A tyrosine on a helix of the target, offering both an aromatic face and a hydroxyl group, is the landmark of this site. The target is a HIT domain-containing protein from the Microgenomates group, and its partner is a helical minibinder of 86 residues. All structures here are computed, and each reported effect rests on a model's assessment of the interface rather than on measurement.

Target sequence: MIFSTKNFVFFLDNFPIIKGHSLLAPKNHIRKESKIPKDQWSEYIELSNKAYQYIKKKYSRYPLVFINAPQDQSVKHFHKHFIPGYFGYLGVSKALTNFLKENKNV

Starting binder: SLIQELISDFSKAMPNADPAFGDLFRAIDDNMESKNPKVRAAIRLSLSVLANFTADSRAAMNPSPEKERIFDRMDRNFSAAMKEAS

Here is the predicted structure of the unmutated complex.
Amino acid sequence: MIFSTKNFVFFLDNFPIIKGHSLLAPKNHIRKESKIPKDQWSEYIELSNKAYQYIKKKYSRYPLVFINAPQDQSVKHFHKHFIPGYFGYLGVSKALTNFLKENKNV
Amino acid sequence: SLIQELISDFSKAMPNADPAFGDLFRAIDDNMESKNPKVRAAIRLSLSVLANFTADSRAAMNPSPEKERIFDRMDRNFSAAMKEAS
């Protein structure tokens, strides 16, 4: 766990495919960003900004940041992804391709 | 397969996208049957990255009705592929 607030946590992924891949999630079961209680929104935005700056500083890279709502059906909790990437989507895609090729049938 | 359909639709919707995105789709397809938890996690992450690139690309363009239908089909197929990789 990297940071914790009253209602949210920011932590390194358990099986980081890409070095520094981290997640921001509510402590309570909240399925979508739009379902975050209004009285927690300031806390959420502040932690999101802190997480962004932390990843940027620690890995010297602008993180790729996204929310997986349409594809998050196996985990029904809101998660925001922070991936230290080289050249955004392109660099992250190349790193994932290399990982999958290196681990094929292994 | 869901991934082959996604590759086809991606090419139609975003013909000028970098070939590296197609490479990732193919790497996913080559590994869809893997039972290795790390490989499955990498597939789910890869689908997430491609889906979000697609959504951001869609948001940045003014798609024709035909491209809108392609993007809608891609959204459904990304969700189905994610379920299969779960």

The tyrosine is target Tyr89, met by binder Phe21, Asn52, Phe53 and Asp56. The binder's second helix lies along the target's helical surface from Tyr89 to Leu100, while its third also reaches the strand residue Phe66 and the loop residues Ile17, His21 and Asn68. Mutations are always in the binder. Each variant is made from, and compared with, the reference: the best design so far, initially the starting binder.

## Variant 1: position 45

With p.Leu45Arg, the design is predicted to bind worse. Leu45, in the third helix, rests against target His21 and Leu96. Arginine keeps His21 and forms a salt bridge with target Asp13, but leaves Leu96. The ion pair, even with new contacts from binder Ala41 and Ser79, apparently does not repay the loss of a compact hydrophobic fit.

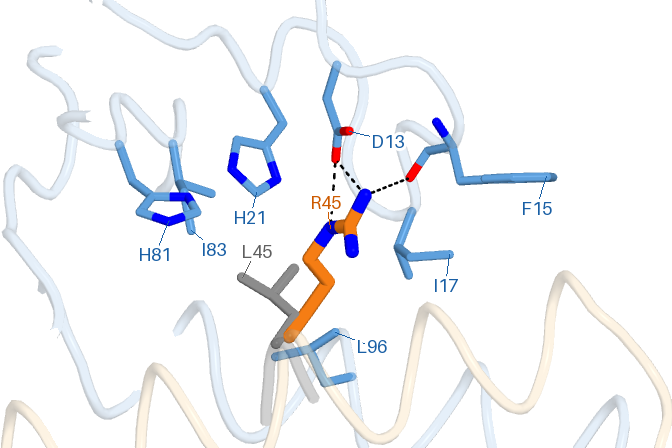
The p.Leu45Arg site, with the old side chain in gray, the new one in orange and target residues, including Asp13, His21 and Leu96, in blue. Only one of the repeated predictions is pictured each time, with dashes for its possible hydrogen bonds; the text goes by what most predictions agree on, which may be fewer bonds.

## Variant 2: position 18

Computed binding goes down with p.Asp18Ala. The loop aspartate leans on target Leu90, whereas alanine makes no lasting contact. Binder Val49 trades target Leu96 for Tyr89, Ala20 leaves target Lys94, and Asn52 loses its hydrogen bond to target Asn68. A side chain that reaches Leu90 may help seat the binder.

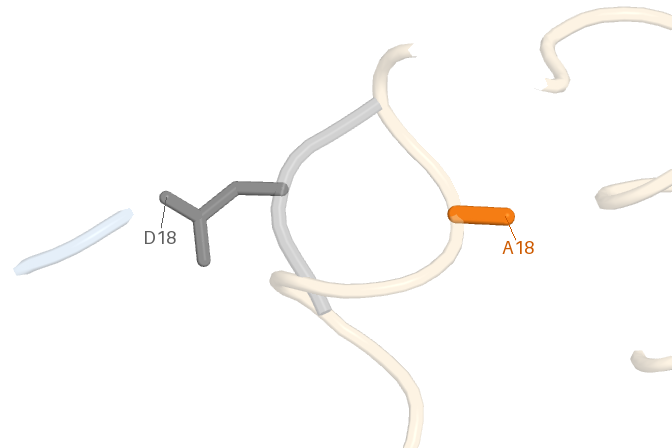
The p.Asp18Ala site, with the old binder laid onto the new pose and no target residue near enough to draw.

## Variant 3: positions 23, 45 and 52

The combination p.Asp23Glu/p.Leu45Gln/p.Asn52Phe is predicted to bind far worse. Binder residue 23 only grazes target Thr97 in either form, and Gln45 merely brushes the pocket that leucine occupied. Phe52 still lies against target Phe66 and Tyr89 but lacks the asparagine's hydrogen bonds to Asn68 and Tyr89. Binder Ser48 and Val49 also lose target Phe66. Putting a polar group in a hydrophobic spot and a ring in a polar one could both be costly.

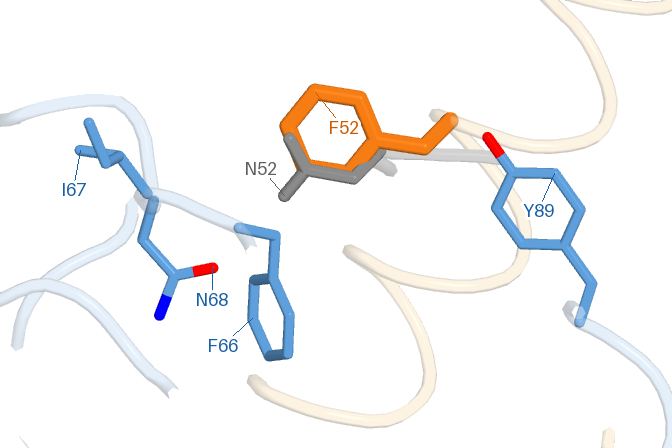
The p.Asn52Phe site beside target Phe66, Ile67, Asn68 and Tyr89.

## Variant 4: positions 18, 52 and 75

For p.Asp18Leu/p.Asn52Asp/p.Asp75Phe, computed binding falls sharply. The model cannot place the binder reliably, so the new contacts are unknown. Aspartate at 52 lacks the amide's hydrogen-bond donor and brings a charge close to target Phe66 and Tyr89. That is a plausible cost, but it cannot be separated from the changes facing target Leu90 and Gln71.

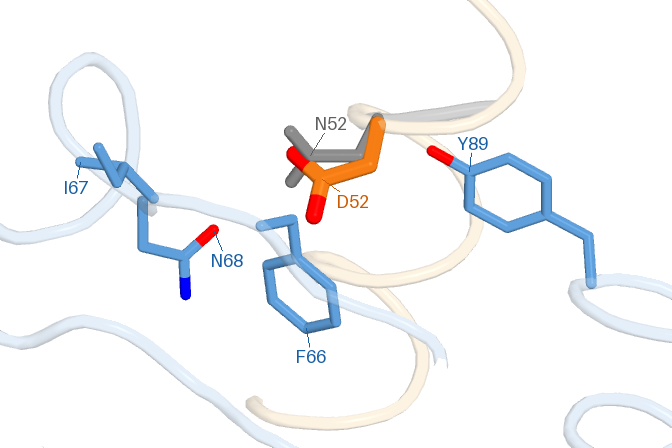
The p.Asn52Asp site, laid onto the reference pose, with target Phe66, Asn68 and Tyr89.

## Variant 5: positions 18, 48 and 82

Predicted binding is much worse with p.Asp18Ile/p.Ser48Tyr/p.Met82His, and no dependable pose emerges. In the reference, binder Ser48 touches target Phe66 and hydrogen-bonds to Asn68, while Met82 skims target Gln71. A rigid tyrosine ring may crowd the serine's space, although either accompanying mutation could contribute.

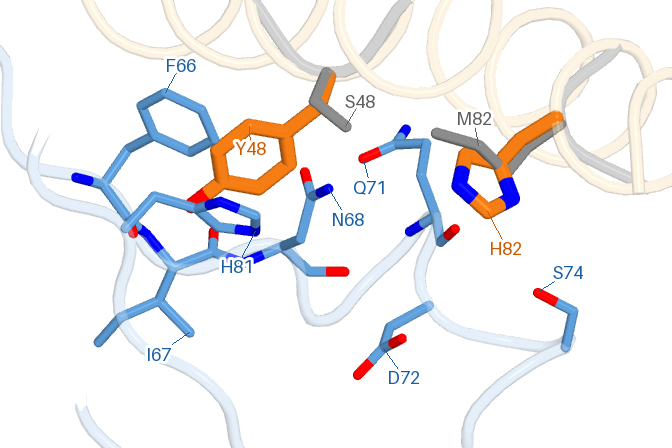
The p.Ser48Tyr and p.Met82His sites, laid onto the reference pose, with target Phe66, Asn68, Gln71 and Asp72.

## Variant 6: position 31

Computed binding is essentially unchanged by p.Asn31Ser. Asn31, in the second helix, lies against target Leu100; the shorter serine only grazes Leu100 and Lys104, while binder Asn36 picks up target Val106. This edge of the interface seems to tolerate a smaller residue. The reference stays.

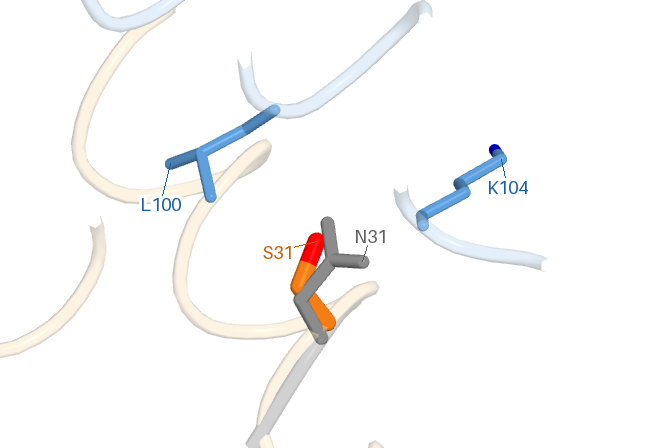
The p.Asn31Ser site with target Leu100 and Lys104.

## Variant 7: positions 21, 52 and 79

The variant p.Phe21Ser/p.Asn52Thr/p.Ser79Trp is predicted to bind far worse, and its placement is uncertain. Serine removes the ring that covered target Tyr89, Leu90 and Ser93, threonine removes the amide beside target Asn68, and tryptophan adds bulk near target Gln71. Disturbing both partners of Tyr89 at once may be too much.

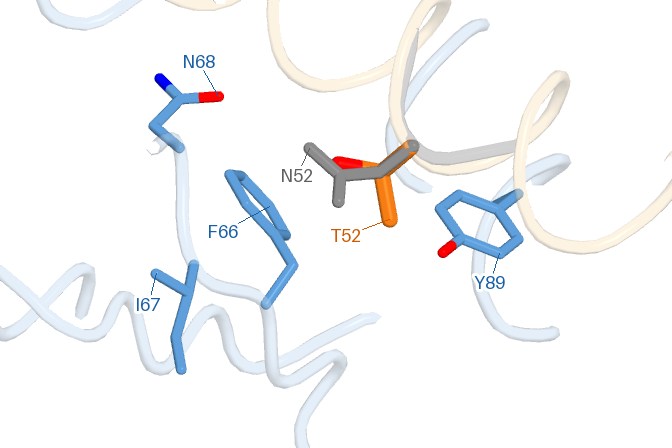
The p.Asn52Thr site, laid onto the reference pose, with target Phe66, Asn68 and Tyr89.

## Variant 8: position 77

With p.Asn77Asp, computed binding goes up. Neither residue at this position in the fourth helix has a steady contact with the target, so direct contacts do not explain the gain. The added charge might act on the binder's own structure or through longer-range electrostatics. This variant becomes the reference, and Asp77 is carried forward.

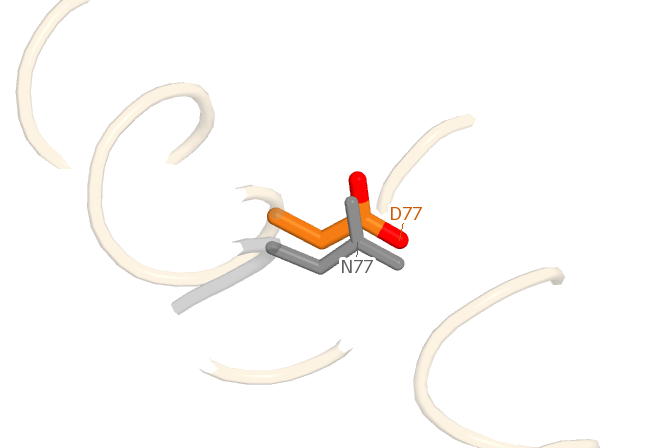
The p.Asn77Asp site, with no target residue near enough to draw.

## Variant 9: positions 18, 22 and 48

The set p.Asp18His/p.Gly22Phe/p.Ser48Gln is predicted to bind about as well as the reference. His18 retains target Leu90, and binder residue 22 stays clear of the target. Ser48 now touches only target Phe66, whereas glutamine also reaches Asn68 and Ala69 and hydrogen-bonds to Asp72 and the Ala69 backbone. The binder's fourth helix gains contacts with target Gln71, though its Ser79 loses a hydrogen bond to target Asp72. Gains and costs may cancel, and none of these mutations is kept.

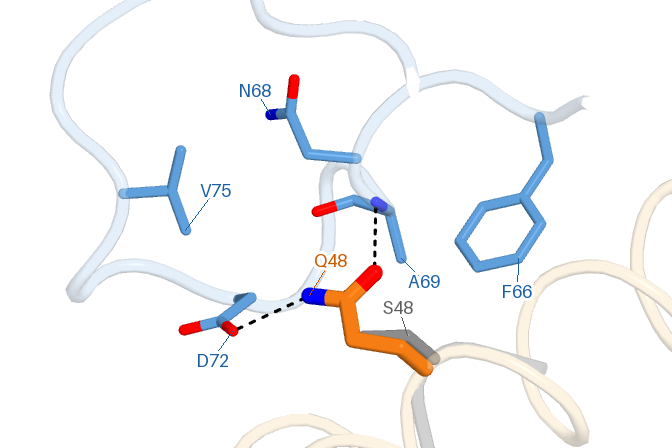
The p.Ser48Gln site with target Phe66, Asn68, Ala69 and Asp72.

## Variant 10: positions 20, 21 and 27

Computed binding drops steeply with p.Ala20Gly/p.Phe21His/p.Ala27Val, and the model finds no convincing arrangement. All three positions lie on the face of the second helix that meets the target from Tyr89 to Leu100. Glycine may loosen the helix, histidine is more polar than phenylalanine, and branched valine may crowd target Thr97 and Leu100; their shares are unknown.

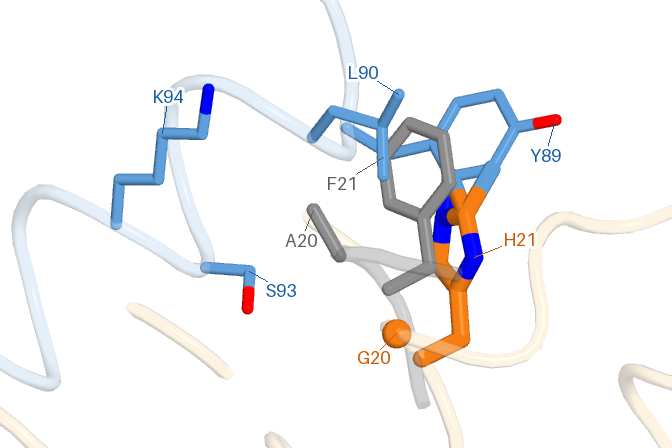
The p.Phe21His and p.Ala20Gly sites with target Tyr89, Leu90, Ser93 and Lys94.

## Variant 11: positions 48, 57 and 64

The design carrying p.Ser48Gln/p.Ser57Thr/p.Ser64Thr is predicted to bind better. Gln48 again extends beyond target Phe66 to hydrogen-bond with Asp72 and the Ala69 backbone, while binder Ser79 lets go of Asp72. Binder Leu45 gains target Ile83, Asn52 bonds to the backbone of target Ile67, and Asp75 bonds to target Gln71.

A long, flexible amide suits this polar target loop, and neither threonine has a steady target contact, so Gln48 is the likeliest contributor. It is never tested alone, however, and brings no net gain in variant 9. All three mutations join Asp77 in the new reference.

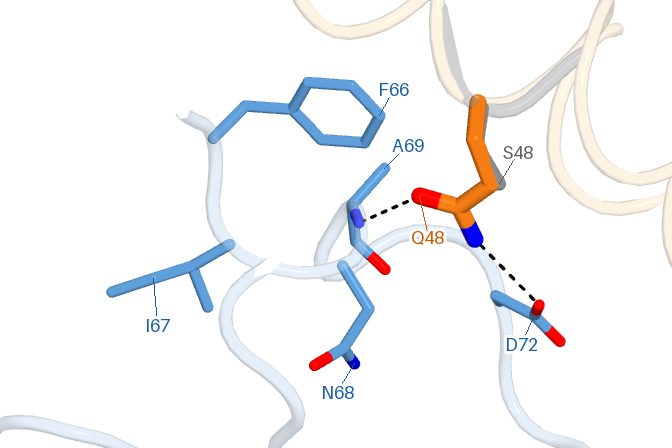
The p.Ser48Gln site with target Phe66, Ile67, Asn68, Ala69 and Asp72.

## Variant 12: positions 21, 45 and 78

With p.Phe21Met/p.Leu45Gln/p.Phe78Tyr, predicted binding is far worse and no trustworthy pose remains. Methionine replaces the flat ring against target Tyr89, and tyrosine adds a hydroxyl near target Gln71. Glutamine brings a polar group to the pocket of target His21, Ile83 and Leu96, a possible liability shared with variant 3.

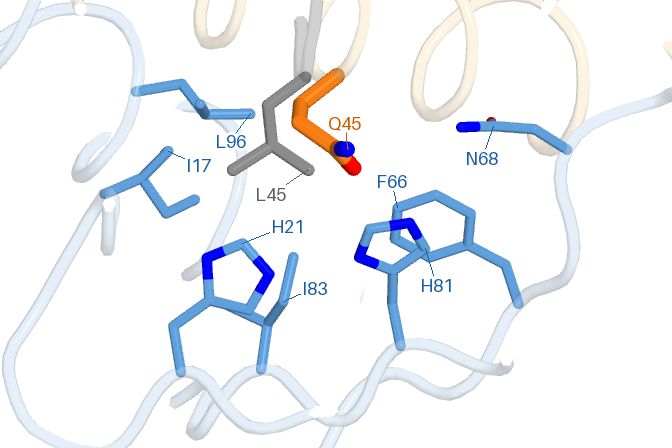
The p.Leu45Gln site with target residues including His21, Ile83 and Leu96.

## Variant 13: positions 21, 75 and 79

Computed binding goes down a long way with p.Phe21Tyr/p.Asp75Glu/p.Ser79Asn. Tyr21 keeps the phenylalanine's contacts and adds a hydrogen bond to the backbone of target Leu90. Glu75 and Asn79, however, lose their predecessors' hydrogen bonds to target Gln71. Binder Phe78 and Met82 also leave that residue, and Gln48 loses its bond to target Asp72. The longer side chains may upset a closely spaced polar network.

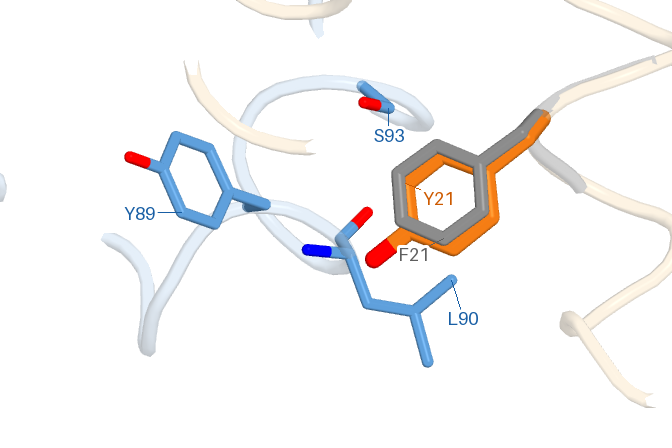
The p.Phe21Tyr site with target Tyr89, Leu90 and Ser93.

## Variant 14: positions 45, 75 and 82

The combination p.Leu45Phe/p.Asp75Glu/p.Met82Arg is predicted to bind much worse. Phe45 trades target His21 for Ile17, Phe66 and His81. Arg82 forms a salt bridge with target Asp72 but leaves Gln71, as does Glu75. Binder Asn31 and Ala42 lose target Leu100, and Gln48 loses its bond to the backbone of target Ala69. The larger ring may fill its pocket at the price of displacing its neighbours.

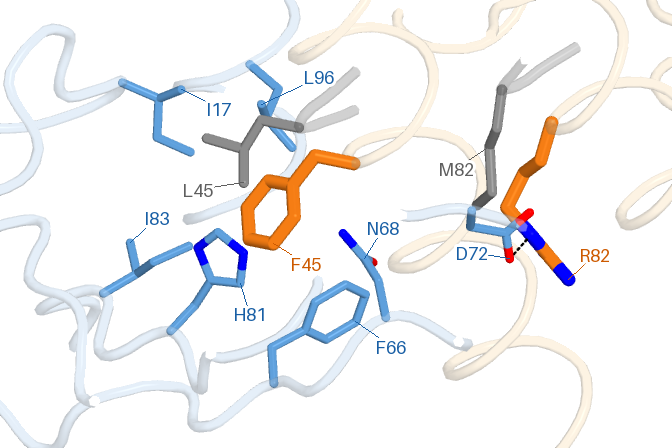
The p.Leu45Phe and p.Met82Arg sites with target residues including Phe66, Asp72, Ile83 and Leu96.

## Variant 15: positions 21, 51 and 75

For p.Phe21Tyr/p.Ala51Leu/p.Asp75Leu, computed binding falls substantially. Tyr21 again bonds to the backbone of target Leu90. Leu75 touches target Gln71 but cannot hydrogen-bond to it. Leu51 presses on target Ala69, which alanine only brushed, and binder Gln48 loses its hold there, suggesting competition for space. Variant 13 also combines Tyr21 with the loss of Asp75, so the tyrosine's own effect is unresolved.

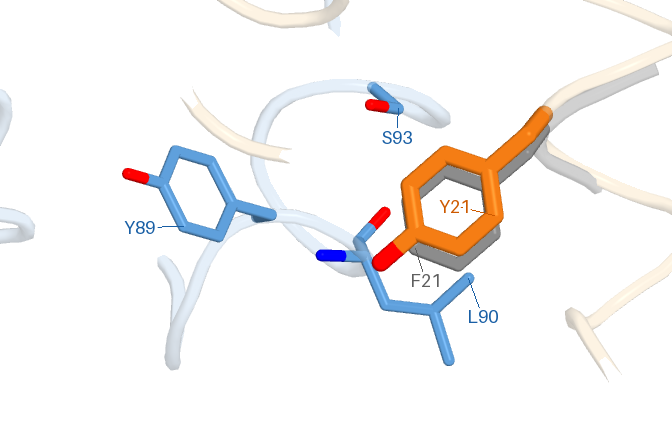
The p.Phe21Tyr site beside target Tyr89, Leu90 and Ser93.

## Variant 16: position 27

The single mutation p.Ala27Gly leaves predicted binding about level. The alanine methyl rests on target Thr97 and Leu100, while glycine scarcely reaches Leu100, and binder Asn36 releases target Val106. As at position 31, these peripheral contacts appear to contribute little. The reference keeps Ala27.

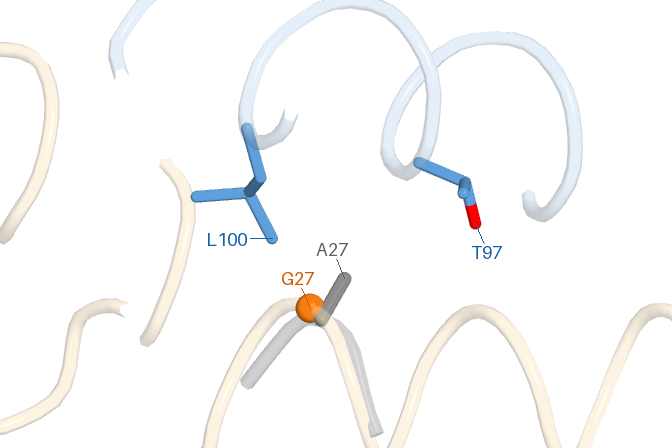
The p.Ala27Gly site with target Thr97 and Leu100.

## Variant 17: positions 31, 42 and 82

With p.Asn31Gln/p.Ala42Leu/p.Met82Ile, the design is predicted to bind far worse and cannot be positioned with confidence. Binder Ala42 nestles among target Ile17, Phe99 and Leu100, where leucine may be too large despite its suitable chemistry. The longer residue 31 near target Leu100, or the branched residue 82 near target Gln71 and Asp72, could also interfere.

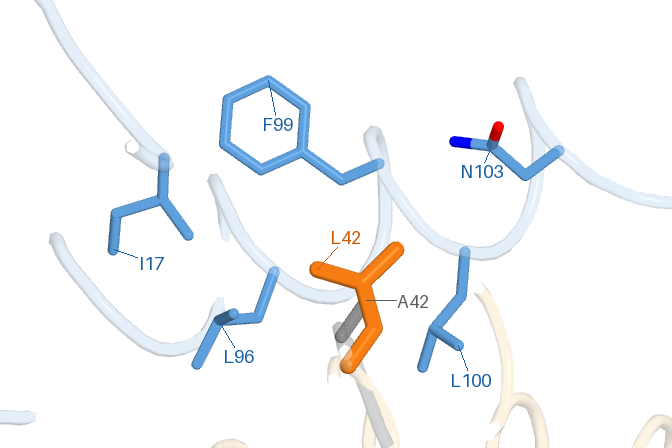
The p.Ala42Leu site with target residues including Ile17, Phe99 and Leu100.

## Variant 18: position 53

Computed binding goes down with p.Phe53Leu. Both side chains, in the third helix, touch target Tyr89, and binder Val49 and Asn52 even gain contacts with it. The pattern of contacts alone does not explain the loss; a broad aromatic face may simply fit the tyrosine better than a branched aliphatic group does.

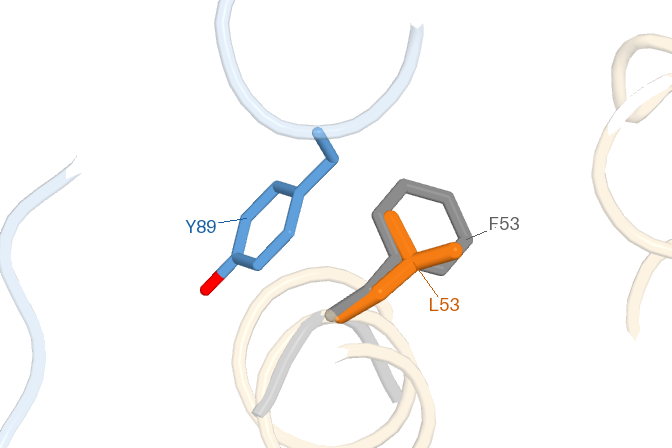
The p.Phe53Leu site with target Tyr89.

## What the target asks of a binder

The best design is variant 11, which differs from the start by p.Ser48Gln/p.Ser57Thr/p.Ser64Thr/p.Asn77Asp. It is predicted to bind far better than the starting binder, with a confidently modelled interface.

Final binder: SLIQELISDFSKAMPNADPAFGDLFRAIDDNMESKNPKVRAAIRLSLQVLANFTADTRAAMNPTPEKERIFDRMDRDFSAAMKEAS

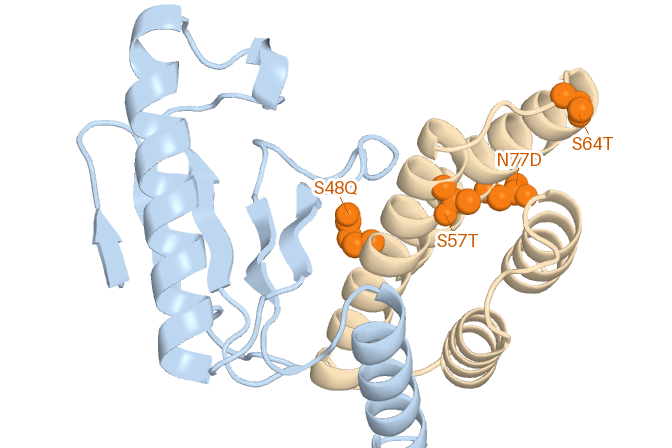
The final complex, with the target in pale blue, the binder in pale orange and the side chains that differ from the start as orange spheres.

The predictions favor an aromatic ring at binder position 53 against target Tyr89, leucine at 45 among target His21, Ile83 and Leu96, and a side chain at 18 that reaches target Leu90. They also favor Asp77, for reasons the contacts do not reveal. Single mutations support each of these preferences, and show that binder positions 27 and 31 tolerate smaller residues.

Evidence from combined mutations is less specific. It favors keeping binder Phe21 and the Asn52 amide beside target Tyr89, and a small residue at 42. Along the target loop from Asn68 to Asp72, it favors a flexible amide at binder position 48 and short hydrogen-bonding side chains at 75 and 79, with Phe78 and Met82 packed alongside. Binder Leu24, Val49 and Asp56 also sit in the interface but are untested.

The predictions argue against charged or polar groups at binder position 45 and, more tentatively, against extra bulk at 42, 45 and 51. A new salt bridge or hydrogen bond is no assurance of better computed binding when existing packing or polar contacts are lost along the way.